The target was the FAD assembly factor SdhE from Neisseriales: MTSYDPIELKRIRWRSRRGLLELDLVLEKFFAGPFDQLAPAEIEAYRRVLDLPDTDFLDIVNGKADLEDPEEMAIIAILRSL

The starting binder was an antibody Fv: VH: QVQLQESGPGLVKPSETLSLTCTVSGFSITSGNKHWVRQAPGKGLEWLGVIYHSGATEYNTPFTSRLTISVDTSKNQFSLKLSSVTAADTAVYYCARQLHFYLDHWGQGTLVTVSS VL: EIVLTQSPDFQSVTPKEKVTITCRASQSVSSYLHWYQQKPDQSPKLLIKHASTLQSGIPSRFSGSGSGTDFTLTINSLEAEDAATYYCQQDLGDEYTFGQGTKLEIK

Predicted structure:
Amino acid sequence: MTSYDPIELKRIRWRSRRGLLELDLVLEKFFAGPFDQLAPAEIEAYRRVLDLPDTDFLDIVNGKADLEDPEEMAIIAILRSL
Amino acid sequence: QVQLQESGPGLVKPSETLSLTCTVSGFSITSGNKHWVRQAPGKGLEWLGVIYHSGATEYNTPFTSRLTISVDTSKNQFSLKLSSVTAADTAVYYCARQLHFYLDHWGQGTLVTVSS
Amino acid sequence: EIVLTQSPDFQSVTPKEKVTITCRASQSVSSYLHWYQQKPDQSPKLLIKHASTLQSGIPSRFSGSGSGTDFTLTINSLEAEDAATYYCQQDLGDEYTFGQGTKLEIK
């Protein structure tokens, strides 16, 4: 398969609406264009980032902490630019 | 303190539209995902749908043609409309808040009976 | 659609006993499974989130375990107030689904 599983893409979009407004606004900008530019491995890194608790996720997006995994941090760099 | 309260008519005639409102307090309605869940008498819980801060909605597949969820941010309320009701739509209707991935707060529920 | 099947549908139990309720998913939901308690004539209340994490204010006699397709809710030393219907719920997919419920009654 040369592309990411369409079912998993739908699940990723579902899980990106978290109910925390500040975070959801960033993720909406991400889905307005940048997400569509991701390669499958980058999409998988984003799927792993979605497992963060909301407060940790928001702190990392706001630059207060970093993740250890370089692939996940590449996603965070995109989110921080939005 | 987070609270949700359902309101609306308890009796609706077949073929008409069921209309309910959930009034929230203790959180801004622009935060938290807003859900409707129902429970027919003696039956289990059935998820109906969700509305996000953006106004976007997701509906459980059987209801996509009949269900509308909307929000009025000025009143801290979100609403359910279910068209073309039958006796099968008789249930207790709950509104609930999602923060994170689970429904952490529920209203007390309101019984809606569909009957001539 | 992900179907959640609970077992048993009904159980009559004695106070102080250990009670085990299971939830099986038709496909893996990872750990995105939650448990709710619904006492007679009340709204559901969140008990367990993410398979095993107790919600704040829930007594420690409740515990959850499992991942993937097989999940368990355990009540150690049942109290009379635990007579209720228990539901599992998943949120991995593009919808919320609930198990059919397990009703516990006190003998």
């Amino acid at each position: 398969m040369t592309s990411y599983d369409p079912i998993e893409l739908k699940r990723i979009r579902w899980r990106s609406r978290r109910g925390l407004l500040e975070l959801d606004l960033v993720l909406e900008k991400f889905f307005a264009g940048p997400f569509d530019q991701l390669a499958p491995a980058e999409i998988e890194a984003y799927r792993r980032v979605l497992d963060l608790p909301d407060t940790d996720f928001l702190d990392i997006v706001n630059g207060k902490a970093d993740l250890e995994d370089p692939e996940e941090m590449a996603i965070i760099a995109i989110l921080r630019s939005l | 303190q987070v609270q949700l309260q359902e309101s609306g008519p308890g009796l609706v005639k077949p073929s008409e539209t069921l209309s309910l409102t959930c009034t929230v307090s203790g959180f801004s309605i622009t935060s938290g995902n807003k859900h409707w869940v129902r429970q027919a008498p003696g039956k289990g819980l059935e998820w109906l749908g969700v509305i996000y801060h953006s106004g976007a909605t997701e509906y459980n597949t059987p209801f996509t043609s009949r269900l509308t969820i909307s929000v009025d941010t000025s009143k801290n309320q979100f609403s359910l409309k279910l068209s073309s009701v039958t006796a099968a739509d008789t249930a207790v209707y709950y509104c609930a808040r999602q923060l994170h991935f689970y429904l952490d707060h529920w209203g007390q529920g309101t019984l809606v009976t569909v009957s001539s | 659609e992900i179907v959640l099947t609970q077992s048993p549908d009904f159980q009559s139990v004695t106070p102080k006993e250990k009670v085990t309720i299971t939830c099986r998913a038709s496909q893996s939901v990872s750990s995105y499974l939650h448990w709710y308690q619904q006492k007679p004539d009340q709204s559901p209340k969140l008990l367990i989130k993410h398979a095993s994490t107790l919600q704040s204010g829930i007594p420690s006699r409740f515990s959850g375990s499992g991942s993937g397709t097989d999940f368990t809710l355990t009540i150690n030393s049942l109290e009379a107030e635990d007579a209720a219907t228990y539901y599992c719920q998943q949120d991995l997919g593009d919808e919320y689904t609930f198990g059919q419920g397990t009703k516990l009654e006190i003998k």

Residues are numbered sequentially along each chain, not by an antibody scheme, and binder residues are labelled heavy or light. The structures and all changes in binding came from prediction, not from measurement.

The site centred on a target helix bearing Lys10, Arg11, Trp14 and Arg15, followed by a loop from Arg17 to Leu20. The light chain mainly faced this basic helix, while the heavy chain hydrogen-bonded to the backbone of the loop. The target's Glu28, Asp51 and Asp54 offered acidic partners. Each step was compared with the reference, the best design up to that point.

## Step 1: Heavy 98

Isoleucine was put in place of heavy Gln98, a CDR-H3 residue that grazed target Arg17 and Gly19. Predicted binding was much weaker. The variant could not be placed reliably on the target, so its contacts offered no explanation, and glutamine stayed.

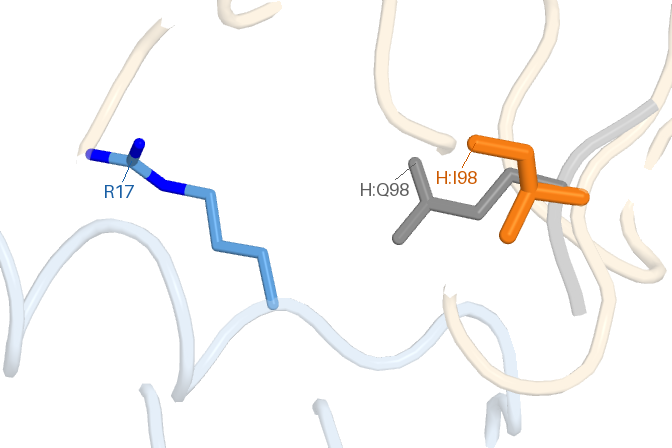
Isoleucine (orange) in place of heavy Gln98 (gray), overlaid on the earlier pose beside target Arg17 (blue). These views use one predicted model apiece and draw its polar contacts as dashes; the description keeps to bonds found in a majority of the models.

## Step 2: Heavy 31, light 94 and 95

Glutamate went in place of heavy Ser31, which hydrogen-bonded to the target's Gly19 backbone, and prolines in place of light Asp94 and Glu95. The aspartate had formed a salt bridge with target Lys10, while light Glu95 had brushed target Trp14.

The variant ranked far better and became the reference. Heavy Glu31 lay against target Leu20 and bonded to the Leu21 backbone, and light Pro94 rested on target Lys10 and Trp14. Longer reach in CDR-H1 or a stiffer CDR-L3 may have helped, but the effects were not separated.

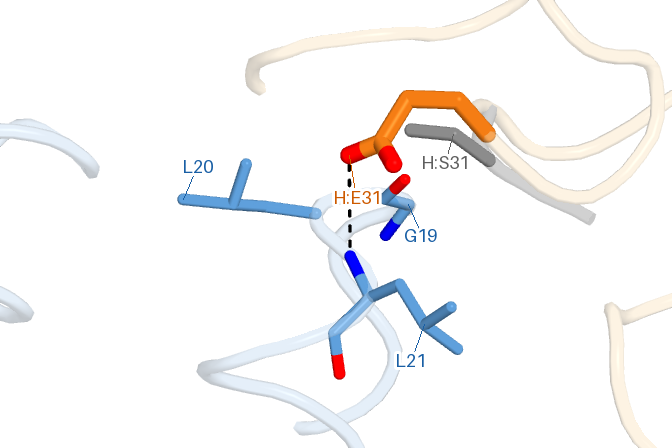
Glutamate in place of heavy Ser31, with target Gly19, Leu20 and Leu21.

## Step 3: Light 93

Aspartate was tried in place of light Gly93, which made only glancing contact with target Arg11 and Trp14. The result was expected to be a much weaker binder and was dropped. The aspartate formed a salt bridge with target Arg11, but the binder shifted, and light Asp91 lost its salt bridge and backbone bond to target Arg15. Accommodating one new ion pair apparently disrupted more valuable contacts.

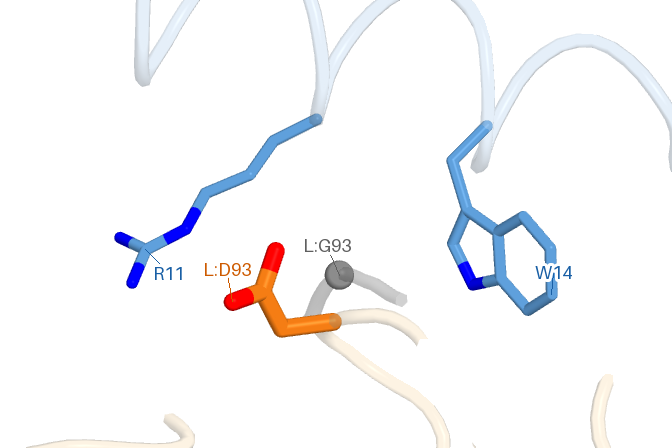
Aspartate in place of light Gly93, with target Arg11 and Trp14.

## Step 4: Heavy 99, light 32 and 96

This step put aspartate in place of heavy Leu99, arginine in place of light Tyr32 and phenylalanine in place of light Tyr96. On the target, the leucine had covered Gly19 and Leu20, the first tyrosine had leaned on Arg15 and bonded to Asp51, and the second had touched Trp14.

The combination ranked far worse. Light Arg32 paired with target Asp51 but approached the like-charged Arg15, while heavy Asp99 made little contact and heavy Glu31 lost its hold. The phenylalanine still met target Trp14. Repulsion and lost nonpolar packing were both plausible causes.

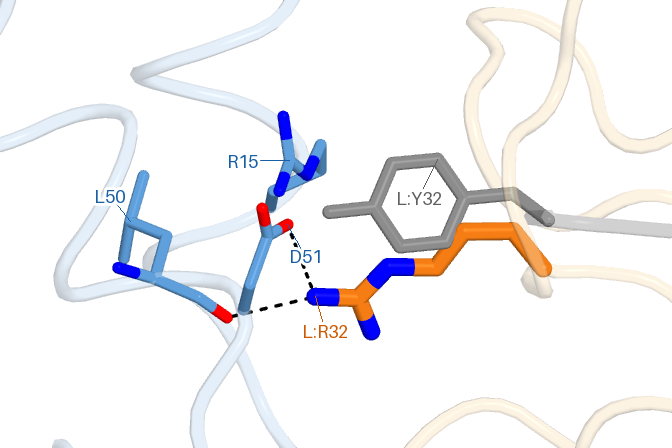
Arginine in place of light Tyr32, with target Arg15, Leu50 and Asp51.

## Step 5: Light 95

Glutamate, the starting residue, returned in place of light Pro95, which had no consistent contact with the target. Predicted binding was stronger, and this became the reference. The glutamate only skimmed target Trp14, but the light Gly93 backbone gained a bond to target Arg11, suggesting an effect on loop shape. The gain in step 2 therefore probably came from one or both of its other replacements.

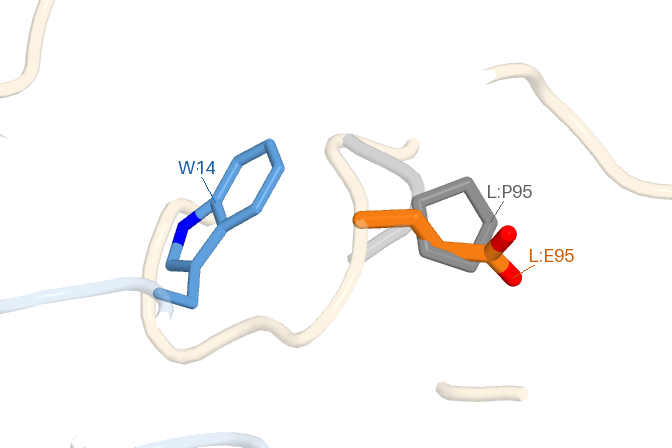
Glutamate in place of light Pro95, with target Trp14.

## Step 6: Heavy 52

Phenylalanine went in place of heavy Tyr52, whose ring lay against target Arg17. Predicted binding was essentially unchanged, and tyrosine was retained. The new ring made the same contact, so the hydroxyl seemed to contribute little.

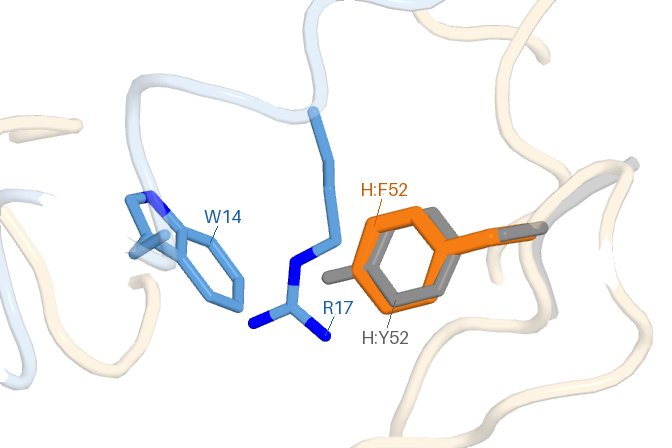
Phenylalanine in place of heavy Tyr52, with target Trp14 and Arg17.

## Step 7: Heavy 54, 100 and 101

The heavy chain received arginine in place of Ser54, tyrosine in place of His100 and tryptophan in place of Phe101. On the target, the serine had grazed Glu28, the histidine had bonded to Asp54 and the Arg18 backbone, and the phenylalanine had rested against Arg15 and Arg18.

Together these were expected to hurt greatly. The new arginine formed a salt bridge with target Glu28 and both larger rings kept their packing partners, but the hydrogen bond to target Asp54 disappeared. That loss, or crowding in CDR-H3, may have outweighed the ion pair.

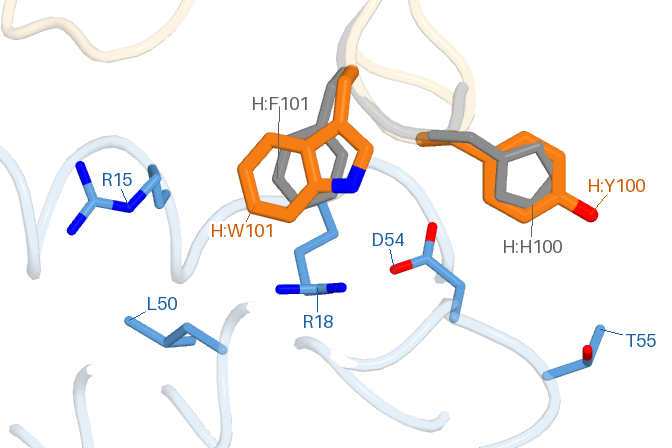
Tryptophan and tyrosine in place of heavy Phe101 and His100, with target Arg15, Arg18 and Asp54.

## Step 8: Light 93

Alanine was put in place of light Gly93, whose backbone now bonded to target Arg11. The variant ranked worse, and glycine stayed. The backbone bond had switched to target Trp14. Since one methyl group was enough to do this, the loop probably relied on glycine's small size or conformational freedom.

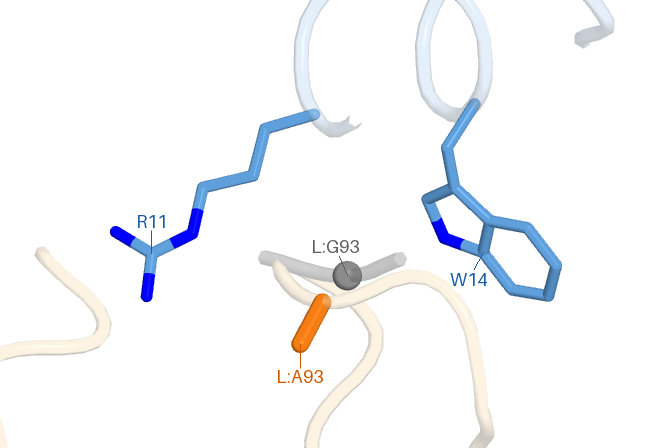
Alanine in place of light Gly93, with target Arg11 and Trp14.

## Step 9: Heavy 100

Arginine went in place of heavy His100, the hydrogen-bond partner of target Asp54 and the Arg18 backbone. Predicted binding was weaker. Arginine kept the backbone bond and formed a salt bridge with target Asp54, but heavy Leu99 lost contact with target Gly19. The compact histidine may have fitted better than a long, flexible cation.

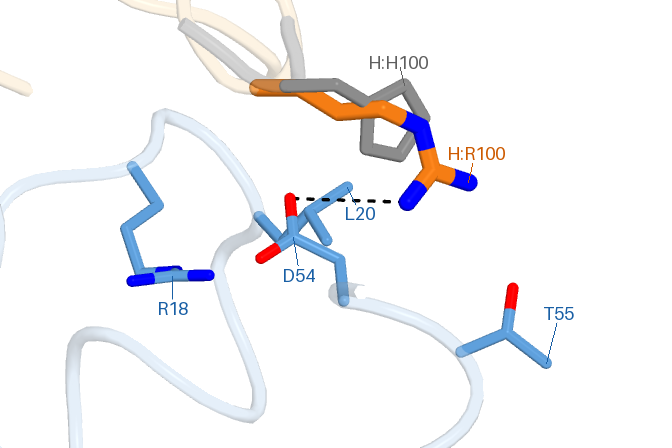
Arginine in place of heavy His100, with target Arg18, Leu20 and Asp54.

## Step 10: Light 94

Tryptophan was tried in place of light Pro94, which sat against target Lys10. This design was expected to be a much weaker binder. The indole spread across target Ile7, Lys10, Arg11 and Trp14, while the backbone bond from light Gly93 moved from target Arg11 to Trp14. Wider contact apparently could not make up for the loop geometry that proline imposed.

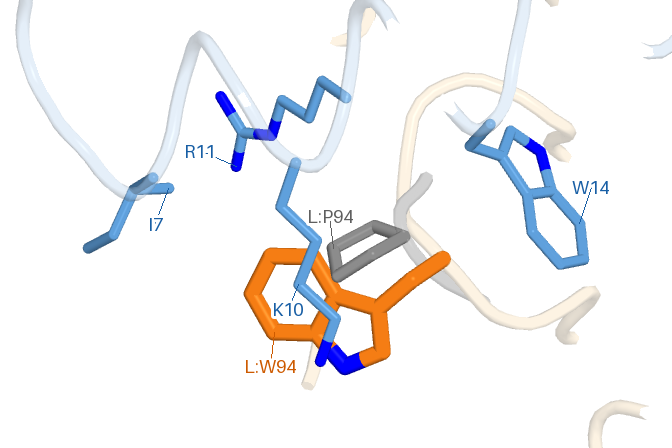
Tryptophan in place of light Pro94, with target Ile7, Lys10, Arg11 and Trp14.

## Step 11: Heavy 101

Arginine was put in place of heavy Phe101, which lay against target Arg15 and Arg18. The replacement was expected to help and was carried into the reference. Arginine kept both contacts, added packing against target Trp14, and hydrogen-bonded to the target backbone at Trp14 and Arg17. Heavy Gln98 also gained a bond to that Arg17 backbone, although heavy Glu58 lost its salt bridge to the same residue.

Guanidinium groups are good hydrogen-bond donors to backbone carbonyls, which probably explained how a cation could suit such a basic patch.

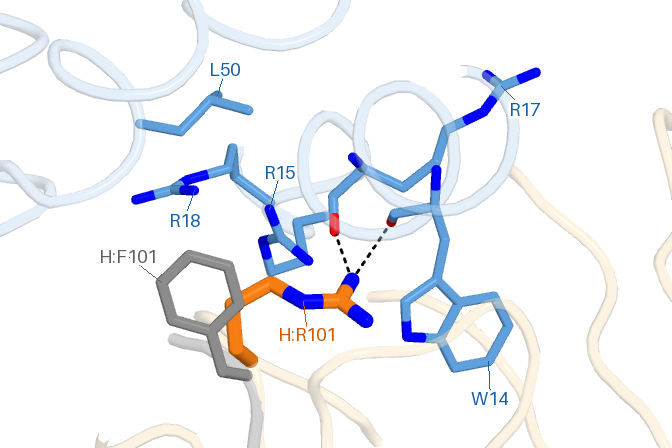
Arginine in place of heavy Phe101, with target Trp14, Arg15, Arg17 and Arg18.

## Step 12: Light 94

Glycine went in place of light Pro94, which by now touched target Ile7 and Lys10. The variant ranked far worse. Glycine merely brushed target Trp14, and light Gly93 lost its bond to target Arg11. With both a larger and a smaller residue disfavored, proline's rigidity seemed the likeliest source of its value.

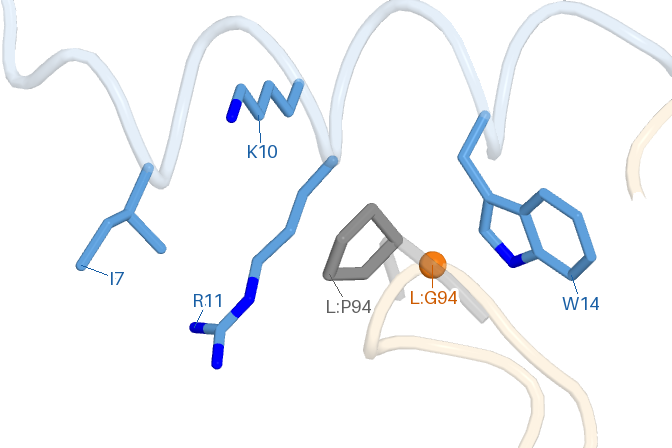
Glycine in place of light Pro94, with target Ile7, Lys10, Arg11 and Trp14.

## Step 13: Heavy 31, light 93 and 94

This step combined asparagine in place of heavy Glu31, tyrosine in place of light Gly93 and valine in place of light Pro94. On the target, the glutamate had held Leu20 and Leu21, the glycine had bonded to Arg11, and the proline had met Ile7 and Lys10.

Predicted binding was far weaker. Asparagine kept target Leu21 but not Leu20, tyrosine engaged target Arg11 and Trp14, and valine made scant contact. Heavy Asn33 lost its bond to the target loop. Removing the glycine and proline was a likely cause, though not an isolated one.

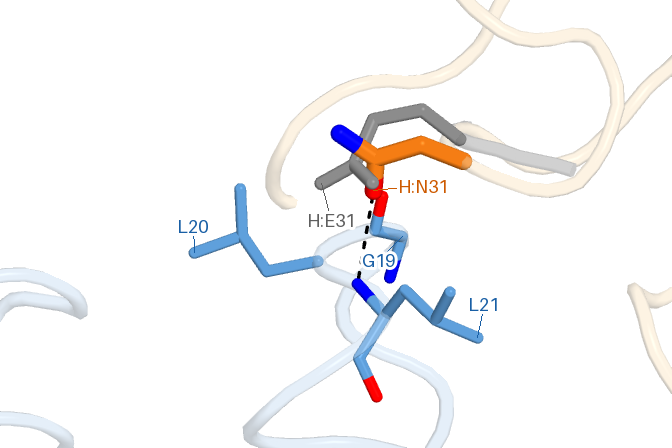
Asparagine in place of heavy Glu31, with target Gly19, Leu20 and Leu21.

## Step 14: Light 96

Threonine was put in place of light Tyr96, which rested on target Trp14. The design ranked about the same, and the reference stood. Threonine still reached the indole, and heavy Glu58 gained contact with it too, perhaps compensating for the smaller side chain.

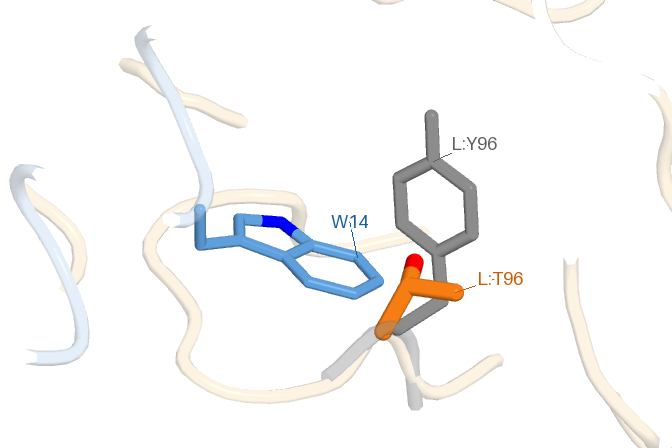
Threonine in place of light Tyr96, with target Trp14.

## Step 15: Heavy 56, light 92 and 93

Lysine went in place of heavy Ala56, aspartate in place of light Leu92 and tryptophan in place of light Gly93. On the target, the alanine had grazed Arg17, the leucine had touched Arg11 and made a backbone bond to Arg15, and the glycine had bonded to Arg11.

The set was expected to hurt. Aspartate formed salt bridges with target Arg11 and Arg15, and tryptophan covered target Ile7 and Arg11, but lysine brought positive charge near target Arg17. That repulsion or the loss of glycine may have outweighed the added contacts.

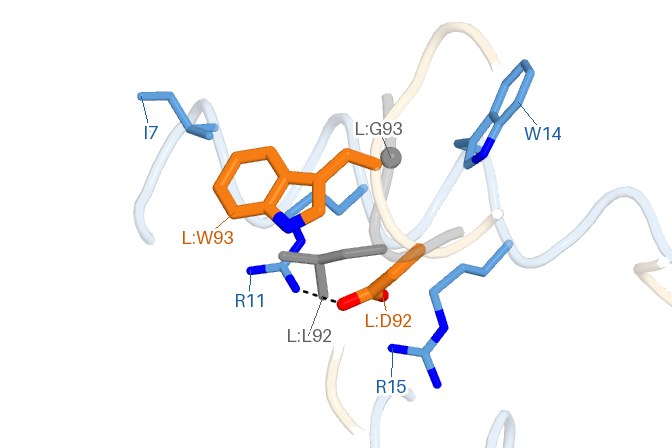
Aspartate and tryptophan in place of light Leu92 and Gly93, with target Ile7, Arg11, Trp14 and Arg15.

## Step 16: Heavy 33 and 100, light 32

Histidine was put in place of heavy Asn33, arginine in place of heavy His100 and glutamine in place of light Tyr32. The old residues had bonded, respectively, to the target's Arg17 backbone, to its Asp54 and Arg18 backbone, and to its Asp51.

The variant ranked far worse. Heavy His33 found target Asp24, but the glutamine made no lasting contact, and bonds to the target backbone at Arg18, Gly19 and Leu21 vanished. A loosened grip on the loop probably contributed.

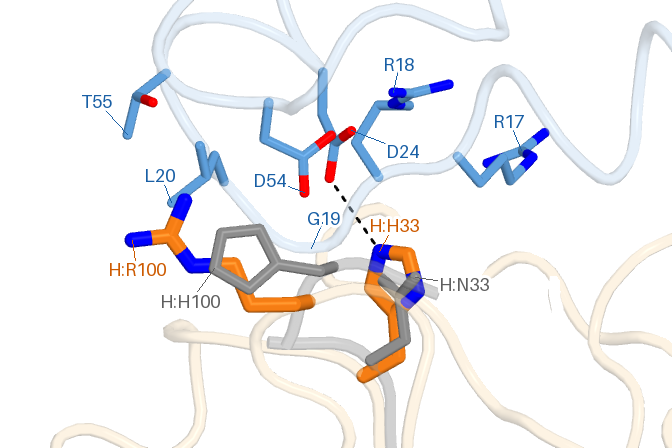
Arginine and histidine in place of heavy His100 and Asn33, with target Arg17, Arg18, Asp24 and Asp54.

## What the predictions favored

The best design was the reference from step 11: VH: QVQLQESGPGLVKPSETLSLTCTVSGFSITEGNKHWVRQAPGKGLEWLGVIYHSGATEYNTPFTSRLTISVDTSKNQFSLKLSSVTAADTAVYYCARQLHRYLDHWGQGTLVTVSS VL: EIVLTQSPDFQSVTPKEKVTITCRASQSVSSYLHWYQQKPDQSPKLLIKHASTLQSGIPSRFSGSGSGTDFTLTINSLEAEDAATYYCQQDLGPEYTFGQGTKLEIK

It carried glutamate in place of heavy Ser31, arginine in place of heavy Phe101 and proline in place of light Asp94. Its interface was modelled with confidence, and it was expected to be a much stronger binder than the start.

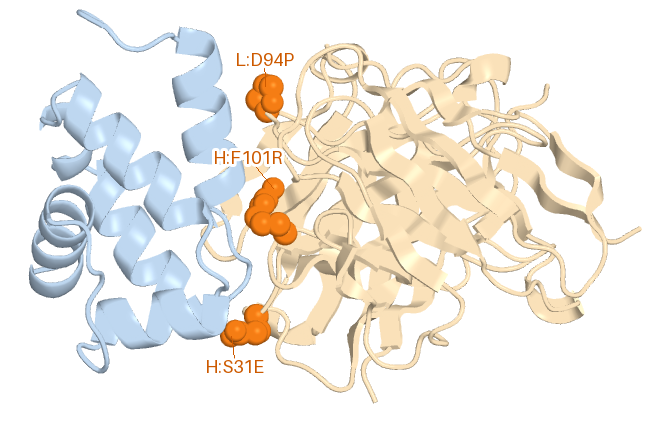
The final complex, with the target pale blue, the binder pale orange and side chains differing from the start as orange spheres.

The predictions favored a heavy chain that hydrogen-bonded to the target's backbone, through Glu31, Gly32, Asn33, Gln98, His100 and Arg101. Single replacements supported polar glutamine over isoleucine at heavy 98, compact histidine over arginine at 100, and a long hydrogen-bond donor over phenylalanine at 101. Heavy Leu99 supplied nonpolar contact with target Leu20, while heavy His53 and light Tyr32 bonded to target Glu28 and Asp51.

Against the helix, the predictions favored glycine at light 93, proline at light 94 and glutamate over proline at light 95. There was more latitude at heavy 52, where either ring served, and at light 96, where threonine sufficed.

The changes to avoid were adding a side chain at light 93, removing the proline at light 94 and, less certainly, placing cations at light 32 or heavy 56 beside target arginines. New salt bridges and larger rings repeatedly accompanied weaker predicted binding when existing contacts were disturbed.